Interviewer: The target is a nuclear transport factor 2 family protein from Acidobacteriota.

Target sequence: MSESDNTKVVESIFANFGRGDVPGVLAALAEDVEWLIPGPSIIPYAGLRRGHEEVAQFFMALGGAVEFEQFEPREFVAQGDTIIVLGFERGRVRATEKVFDNPWAMRFQLRRRRVVSFRSYEDTAAVAAAFSPQ

Starting minibinder: MNREEREEREALARRLEELKEEFRETKEELRRRGKPHIDTSLAEQAIEQAEEMIKNESVSNEEVFNMLKLVAYLIELLRKK

Modelled complex:
């Protein structure tokens, strides 16, 4: 029961992200959410963020840096208050025009139907290479 | 864009001008409350992005609307500081 509810929350995050509705994504997050995107600093949106304002900054930085050609959540695995989503993205870095293919796993931890912790696991080498001018 | 889409875009542009006024008023309120150094740069960046999106015919009205929603949200966060 609660796993199904948590899965719907996470599905709503991806749906709102896909339409560019950042406030809709933020509404699913706890006010003190931890939000971690791994990667070196050449990836301008990488890093740990805390709270709605910093997560909004992440989405603005992502949108300014990357145009997605594909973004596909593929498999949802639920256990307790944790949802893992396996997926894939293909993005084009606006500054370099390079394309990356990035298989990913995203871990969402929820409490009271709000995400309290998010972390992406992905091919940061592929993404970082696309941000390199060489 | 067709006529209906252009009319919608014009309404979104008017909404953005309303939000820019709300932002100006919010900054003045922060100054009056002794908080003139609160960082407003994220809202400024969102407004600039909305202005660019409004002029770009390749950007859909839904995308513009959602960006204005974010602008409004960021202004509200500033009001609570």

Designer: Every structure and binding outcome here is computed, not measured.

Interviewer: What happens on mutating the binder's leucine 70 to glutamate?

Designer: It underperforms the starting design in silico by a wide margin. Leu70, on helix 3, rests against the target's Val22 and Met60, while the mutant has no reliable docked arrangement. Burying a charge among those greasy side chains is probably costly.

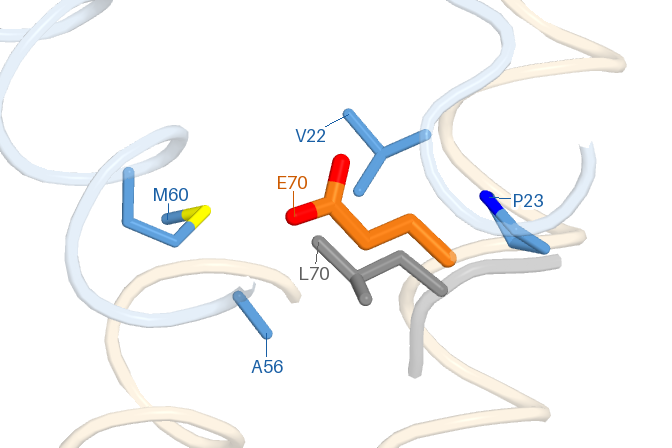
Leucine 70 to glutamate near the target's Val22, Pro23, Ala56 and Met60, with old side chains gray, new ones orange and target residues blue. The close-ups each come from a single predicted structure, whose polar contacts are dashed; the text counts only contacts that most of the models share.

Interviewer: And lysine 69 to leucine, next door?

Designer: That is a poorer predicted binder. Lys69 forms a salt bridge with the target's Asp21 and leans on Pro23. Leucine cannot pair with a charge and only grazes both, and the binder's Leu77 also leaves the target's Glu53.

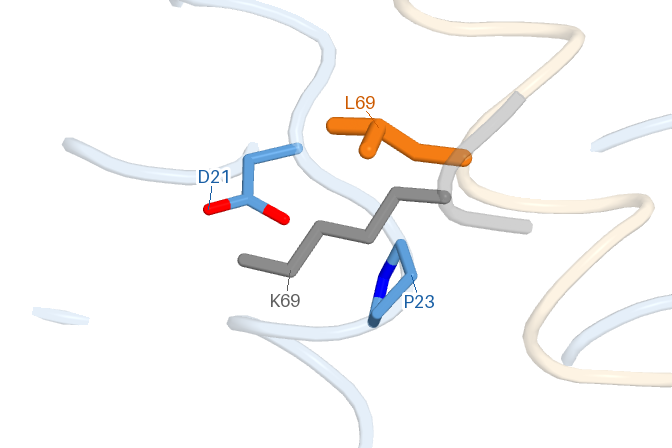
Lysine 69 to leucine beside the target's Asp21 and Pro23.

Interviewer: What about asparagine 66 to lysine, on the same helix?

Designer: It underperforms badly in silico. Asn66 hydrogen-bonds to the backbone of the target's Arg19 and nestles against Gly20 and Asp21. The longer lysine bonds to Gly18's backbone instead, and the binder shifts. New contacts form elsewhere, but Lys69 loses its salt bridge.

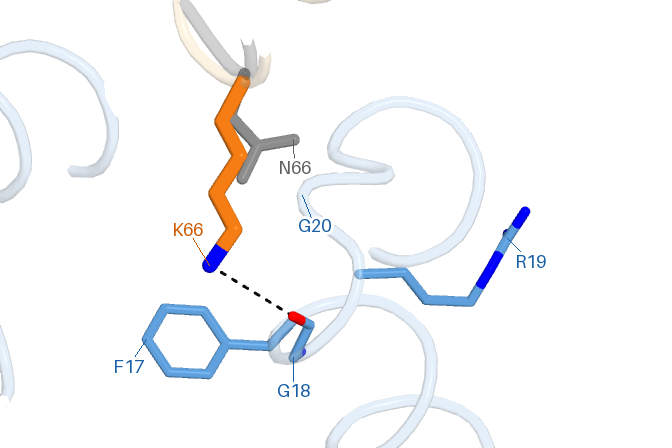
Asparagine 66 to lysine near the target's Gly18, Arg19 and Gly20, with the old binder overlaid on the new pose.

Interviewer: Suppose we combine methionine 67 to phenylalanine, leucine 70 to phenylalanine and leucine 74 to glutamine.

Designer: The result is a far poorer predicted binder, with no dependable placement. All three original side chains lie by the target's Met60, though Met67 and Leu74 only brush it. No single mutation can be blamed.

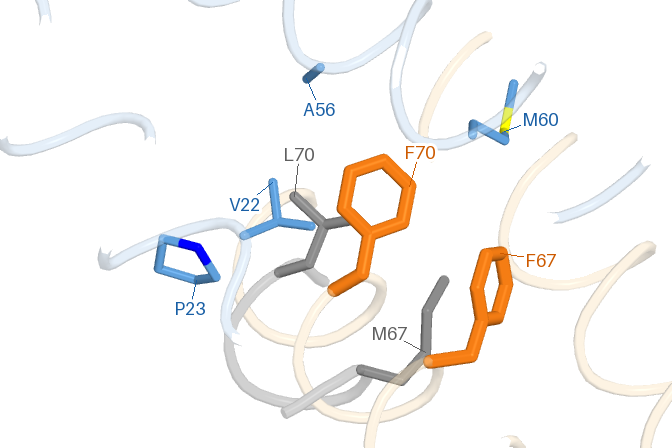
Leucine 70 and methionine 67, each to phenylalanine, near the target's Val22, Pro23, Ala56 and Met60.

Interviewer: On helix 2, how does glutamine 45 to leucine fare?

Designer: It is about level in silico, so the starting design remains the current lead. Leucine packs against the target's Met60, which glutamine only skims, but the added contact brings no evident gain.

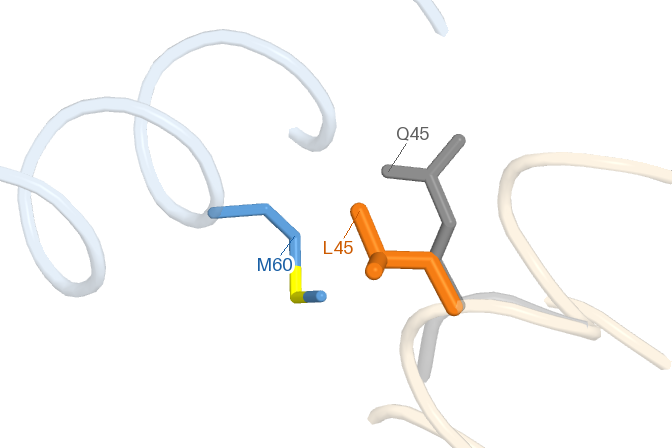
Glutamine 45 to leucine beside the target's Met60.

Interviewer: And alanine 46 to methionine?

Designer: Here we get a much poorer predicted binder, which fails to dock convincingly. Ala46 already sits against the target's Met60, so there may be no room for a long side chain.

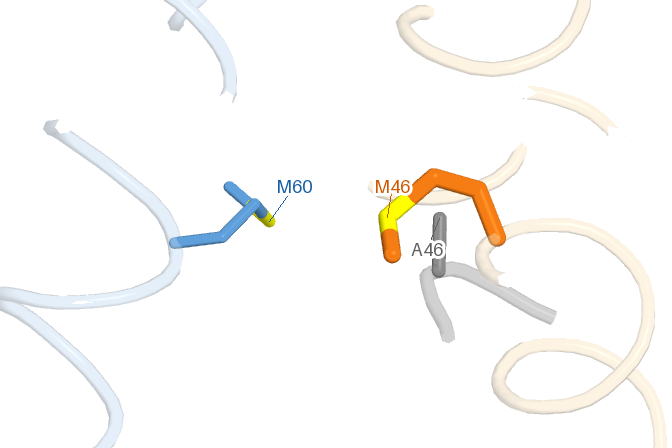
Alanine 46 to methionine beside the target's Met60.

Interviewer: What does leucine 70 to phenylalanine do alone?

Designer: It outperforms the starting design in silico and becomes the current lead. The ring keeps leucine's contacts with the target's Val22 and Met60 and adds Pro23 and Ala56, apparently filling this hydrophobic patch more fully. So phenylalanine here cannot by itself explain the earlier triple mutant's result.

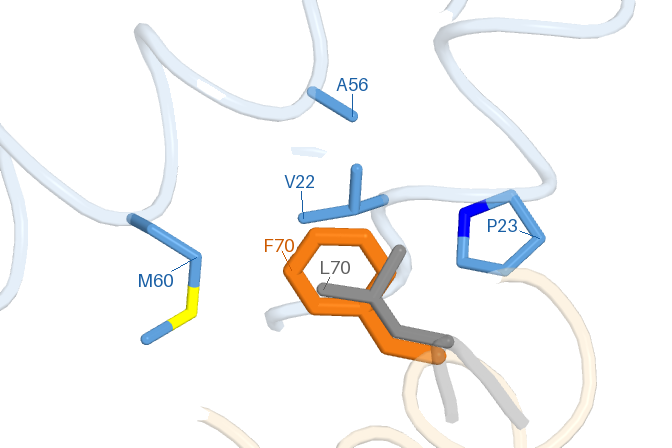
Leucine 70 to phenylalanine among the target's Val22, Pro23, Ala56 and Met60.

Interviewer: How about glutamate 48 to lysine?

Designer: Predicted binding is essentially unchanged, and the mutation is not kept. Neither side chain makes lasting contact with the target from this spot on helix 2, which probably explains why reversing the charge matters little.

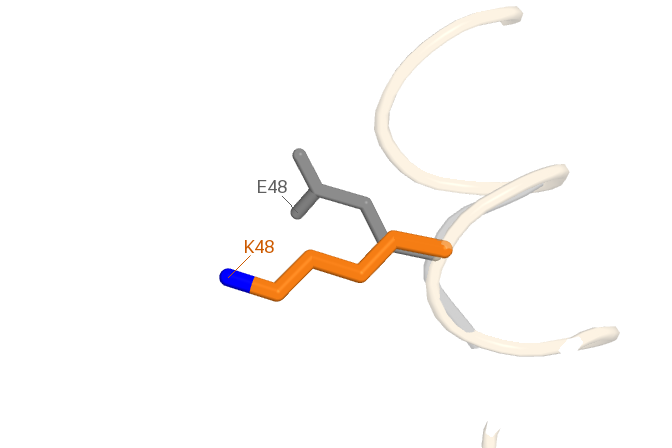
Glutamate 48 to lysine, with no target residue near enough to draw.

Interviewer: Take glutamine 45 to tryptophan, methionine 67 to phenylalanine and lysine 81 to arginine together.

Designer: That mutant underperforms severely in silico, with no trustworthy pose. In the current lead, Gln45 grazes the target's Met60, Met67 packs against it, and the terminal Lys81 pairs with Glu53. Two added rings might crowd Met60, but the effects cannot be separated.

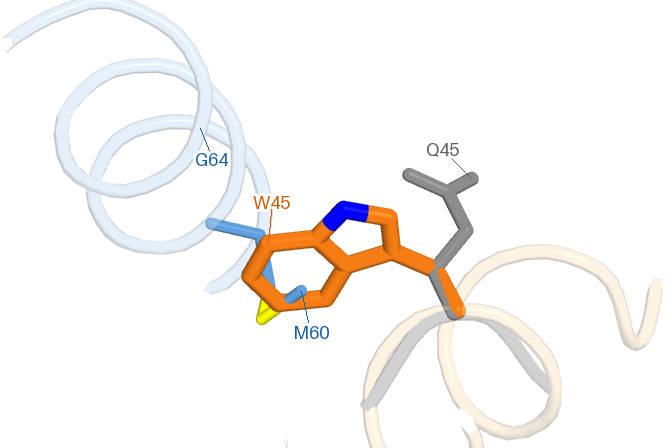
Glutamine 45 to tryptophan near the target's Met60 and Gly64, with the mutant overlaid on the earlier pose.

Interviewer: What comes of glutamate 63 to methionine, on helix 3?

Designer: A better predicted binder, which takes over as the current lead. Glu63 has no stable contact, whereas methionine lies against the target's Arg19 and Gly20. Its flexible, nonpolar chain plausibly suits arginine's hydrocarbon stem and the exposed glycine backbone.

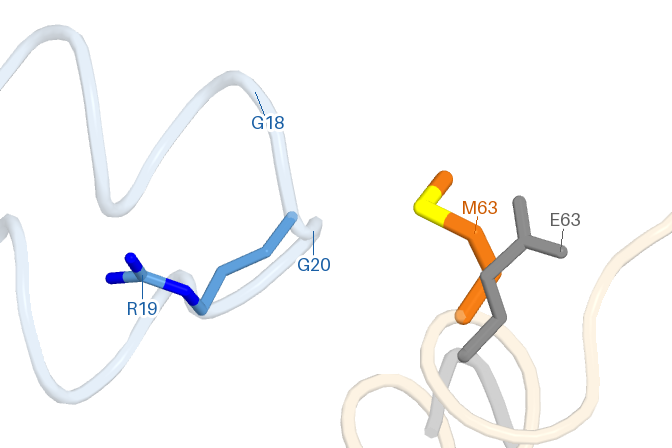
Glutamate 63 to methionine beside the target's Gly18, Arg19 and Gly20.

Interviewer: And alanine 43 to tyrosine, on helix 2?

Designer: It underperforms the current lead in silico. Ala43 has no regular partner, and tyrosine merely brushes the target's Glu53, while the binder's Leu42 loses the target's Ala56. The ring seems to disturb its neighbor without finding a seat itself.

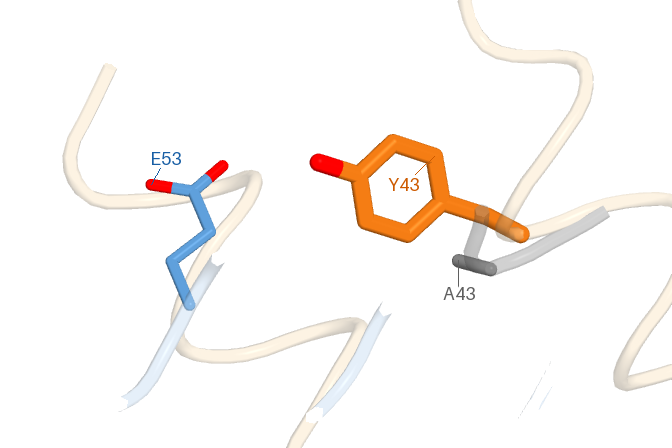
Alanine 43 to tyrosine near the target's Glu53.

Interviewer: What if we make lysine 69 to arginine, phenylalanine 70 to leucine and leucine 74 to asparagine?

Designer: We get a far poorer predicted binder. Arg69 preserves the salt bridge to the target's Asp21, but Leu70 gives up Pro23 and Ala56, and Asn74 hardly reaches Met60. The binder's Leu42 and Tyr73 also lose packing. Removing the ring probably contributes, though its share is unclear.

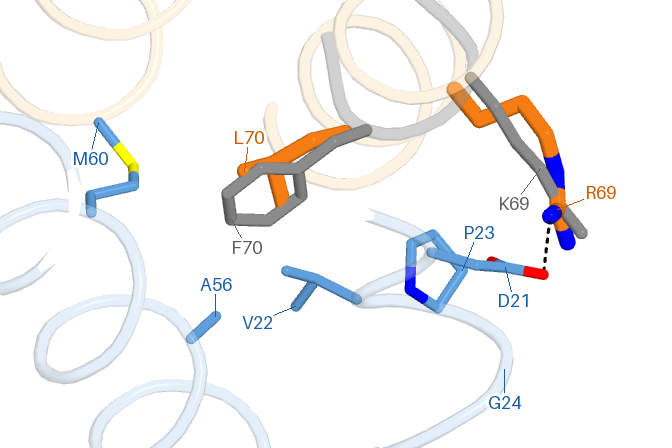
Phenylalanine 70 to leucine and lysine 69 to arginine near the target's Asp21, Val22, Pro23, Ala56 and Met60.

Interviewer: Does glutamine 49 to alanine matter?

Designer: It roughly ties the current lead in silico and is left behind. Both side chains only skim the target's Met60 from helix 2, so trimming seems to cost little.

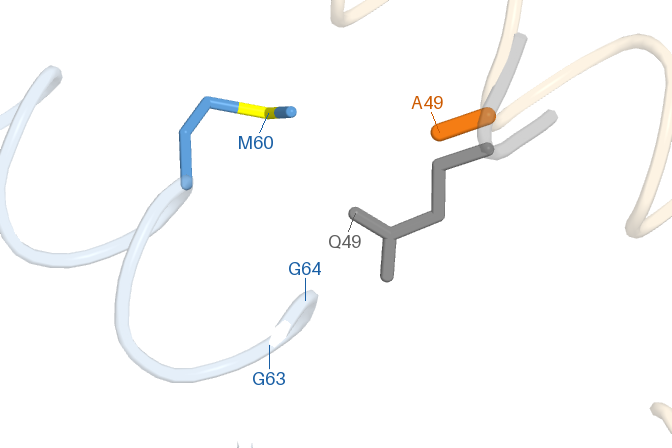
Glutamine 49 to alanine near the target's Met60, Gly63 and Gly64.

Interviewer: How do alanine 43 to tyrosine, alanine 46 to serine and leucine 74 to valine do together?

Designer: They outperform the current lead in silico, and all three carry forward. Tyr43 and Val74 now pack against the target's Met60, while Ser46 eases away from it. The binder's Leu42 trades the target's Ala56 and Gln57 for Ala61, and Phe70 gains Phe59. Since tyrosine alone underperforms, the combination appears to repack around Met60, with no one mutation earning the credit.

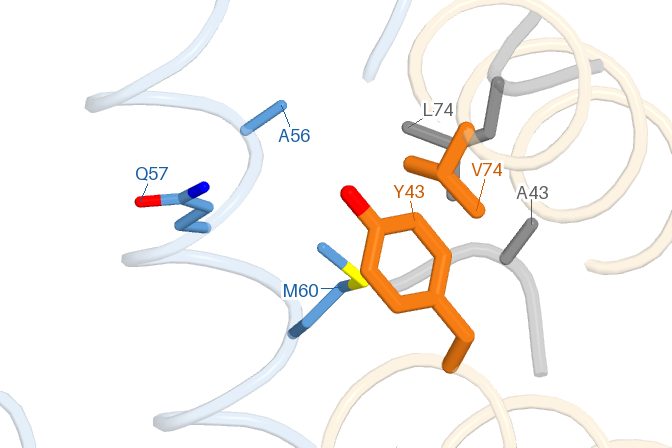
Leucine 74 to valine and alanine 43 to tyrosine near the target's Ala56, Gln57 and Met60.

Interviewer: What does asparagine 66 to lysine do in this background?

Designer: Once more it makes a much poorer predicted binder, now without a credible docked position. Asparagine's short amide seems well matched to the backbone of the target's Arg19, where lysine is probably too long.

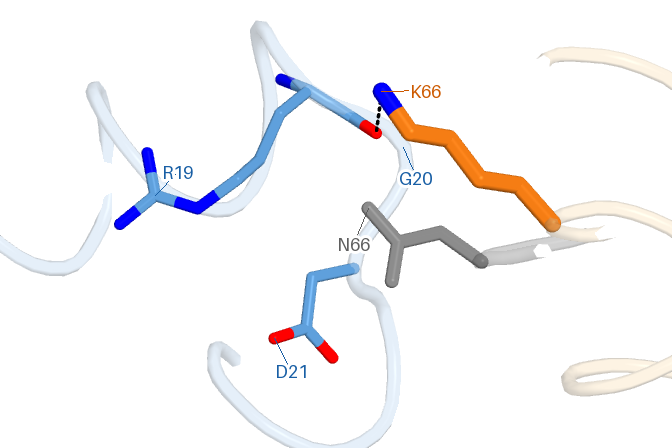
Asparagine 66 to lysine beside the target's Arg19, Gly20 and Asp21.

Interviewer: And tyrosine 43 to lysine?

Designer: In silico, it underperforms heavily. Lysine leaves the target's Met60 for a salt bridge with Glu53. The binder's Val74 also loses Met60, Phe70 loses the target's Phe59, and Leu42 returns to its old partners. The charge pair apparently cannot replace that packing.

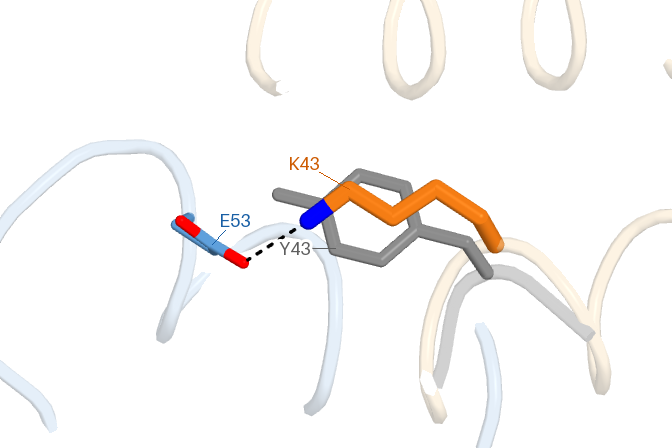
Tyrosine 43 to lysine near the target's Glu53, with the old binder overlaid on the new pose.

Interviewer: What about glutamine 49 to serine, methionine 63 to valine and leucine 77 to tryptophan?

Designer: That is a far poorer predicted binder. Trp77 extends leucine's contact with the target's Glu53 to Leu26, His52 and Ala56. However, Ser49 loosens glutamine's contact with the target's Gly63, and Val63 loses Gly20 and scarcely meets Arg19. Those losses may outweigh the gain, or tryptophan may itself fit badly.

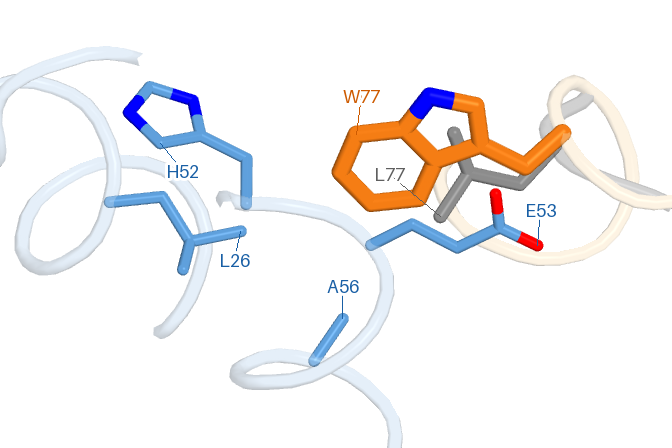
Leucine 77 to tryptophan among the target's Leu26, His52, Glu53 and Ala56.

Interviewer: Which design comes out best overall?

Designer: The one carrying Tyr43, Ser46, Met63, Phe70 and Val74. It is a far better predicted binder than the starting design, with a confidently modelled interface.

Final sequence: MNREEREEREALARRLEELKEEFRETKEELRRRGKPHIDTSLYEQSIEQAEEMIKNESVSNEMVFNMLKFVAYVIELLRKK

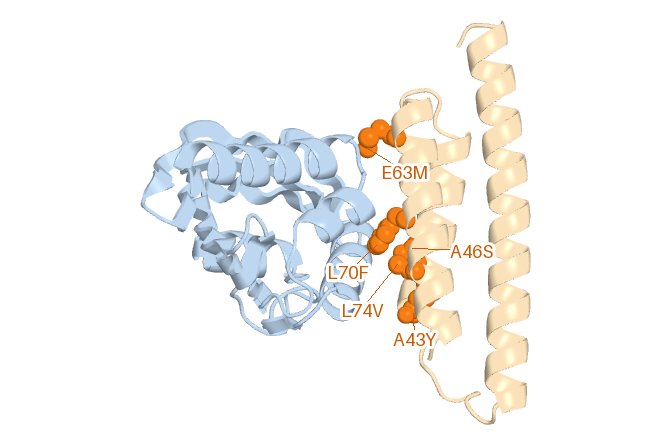
The final complex, with the target pale blue, the binder pale orange and side chains that differ from the start as orange spheres.

Interviewer: So what does this target want from a binder?

Designer: The predictions favor a hydrophobic center. The binder's Phe70 spans the target's Val22, Pro23, Ala56, Phe59 and Met60, and Leu42, Tyr43 and Val74 gather around Met60. Tyr43 is favored only alongside Ser46 and Val74. The binder's Tyr73 covers the target's Pro23 and Leu26.

At the edge, they favor asparagine at binder position 66 for the backbone hydrogen bond, methionine at 63 against the target's Arg19 and Gly20, and a positive charge at 69 facing Asp21. The binder's Glu62 and Lys81 add salt bridges to the target's Arg19 and Glu53, though neither is tested alone.

They disfavor a negative charge at binder position 70, a long side chain at 46, and lysine at 43 or 66. The single mutations at 45, 48 and 49 make little predicted difference.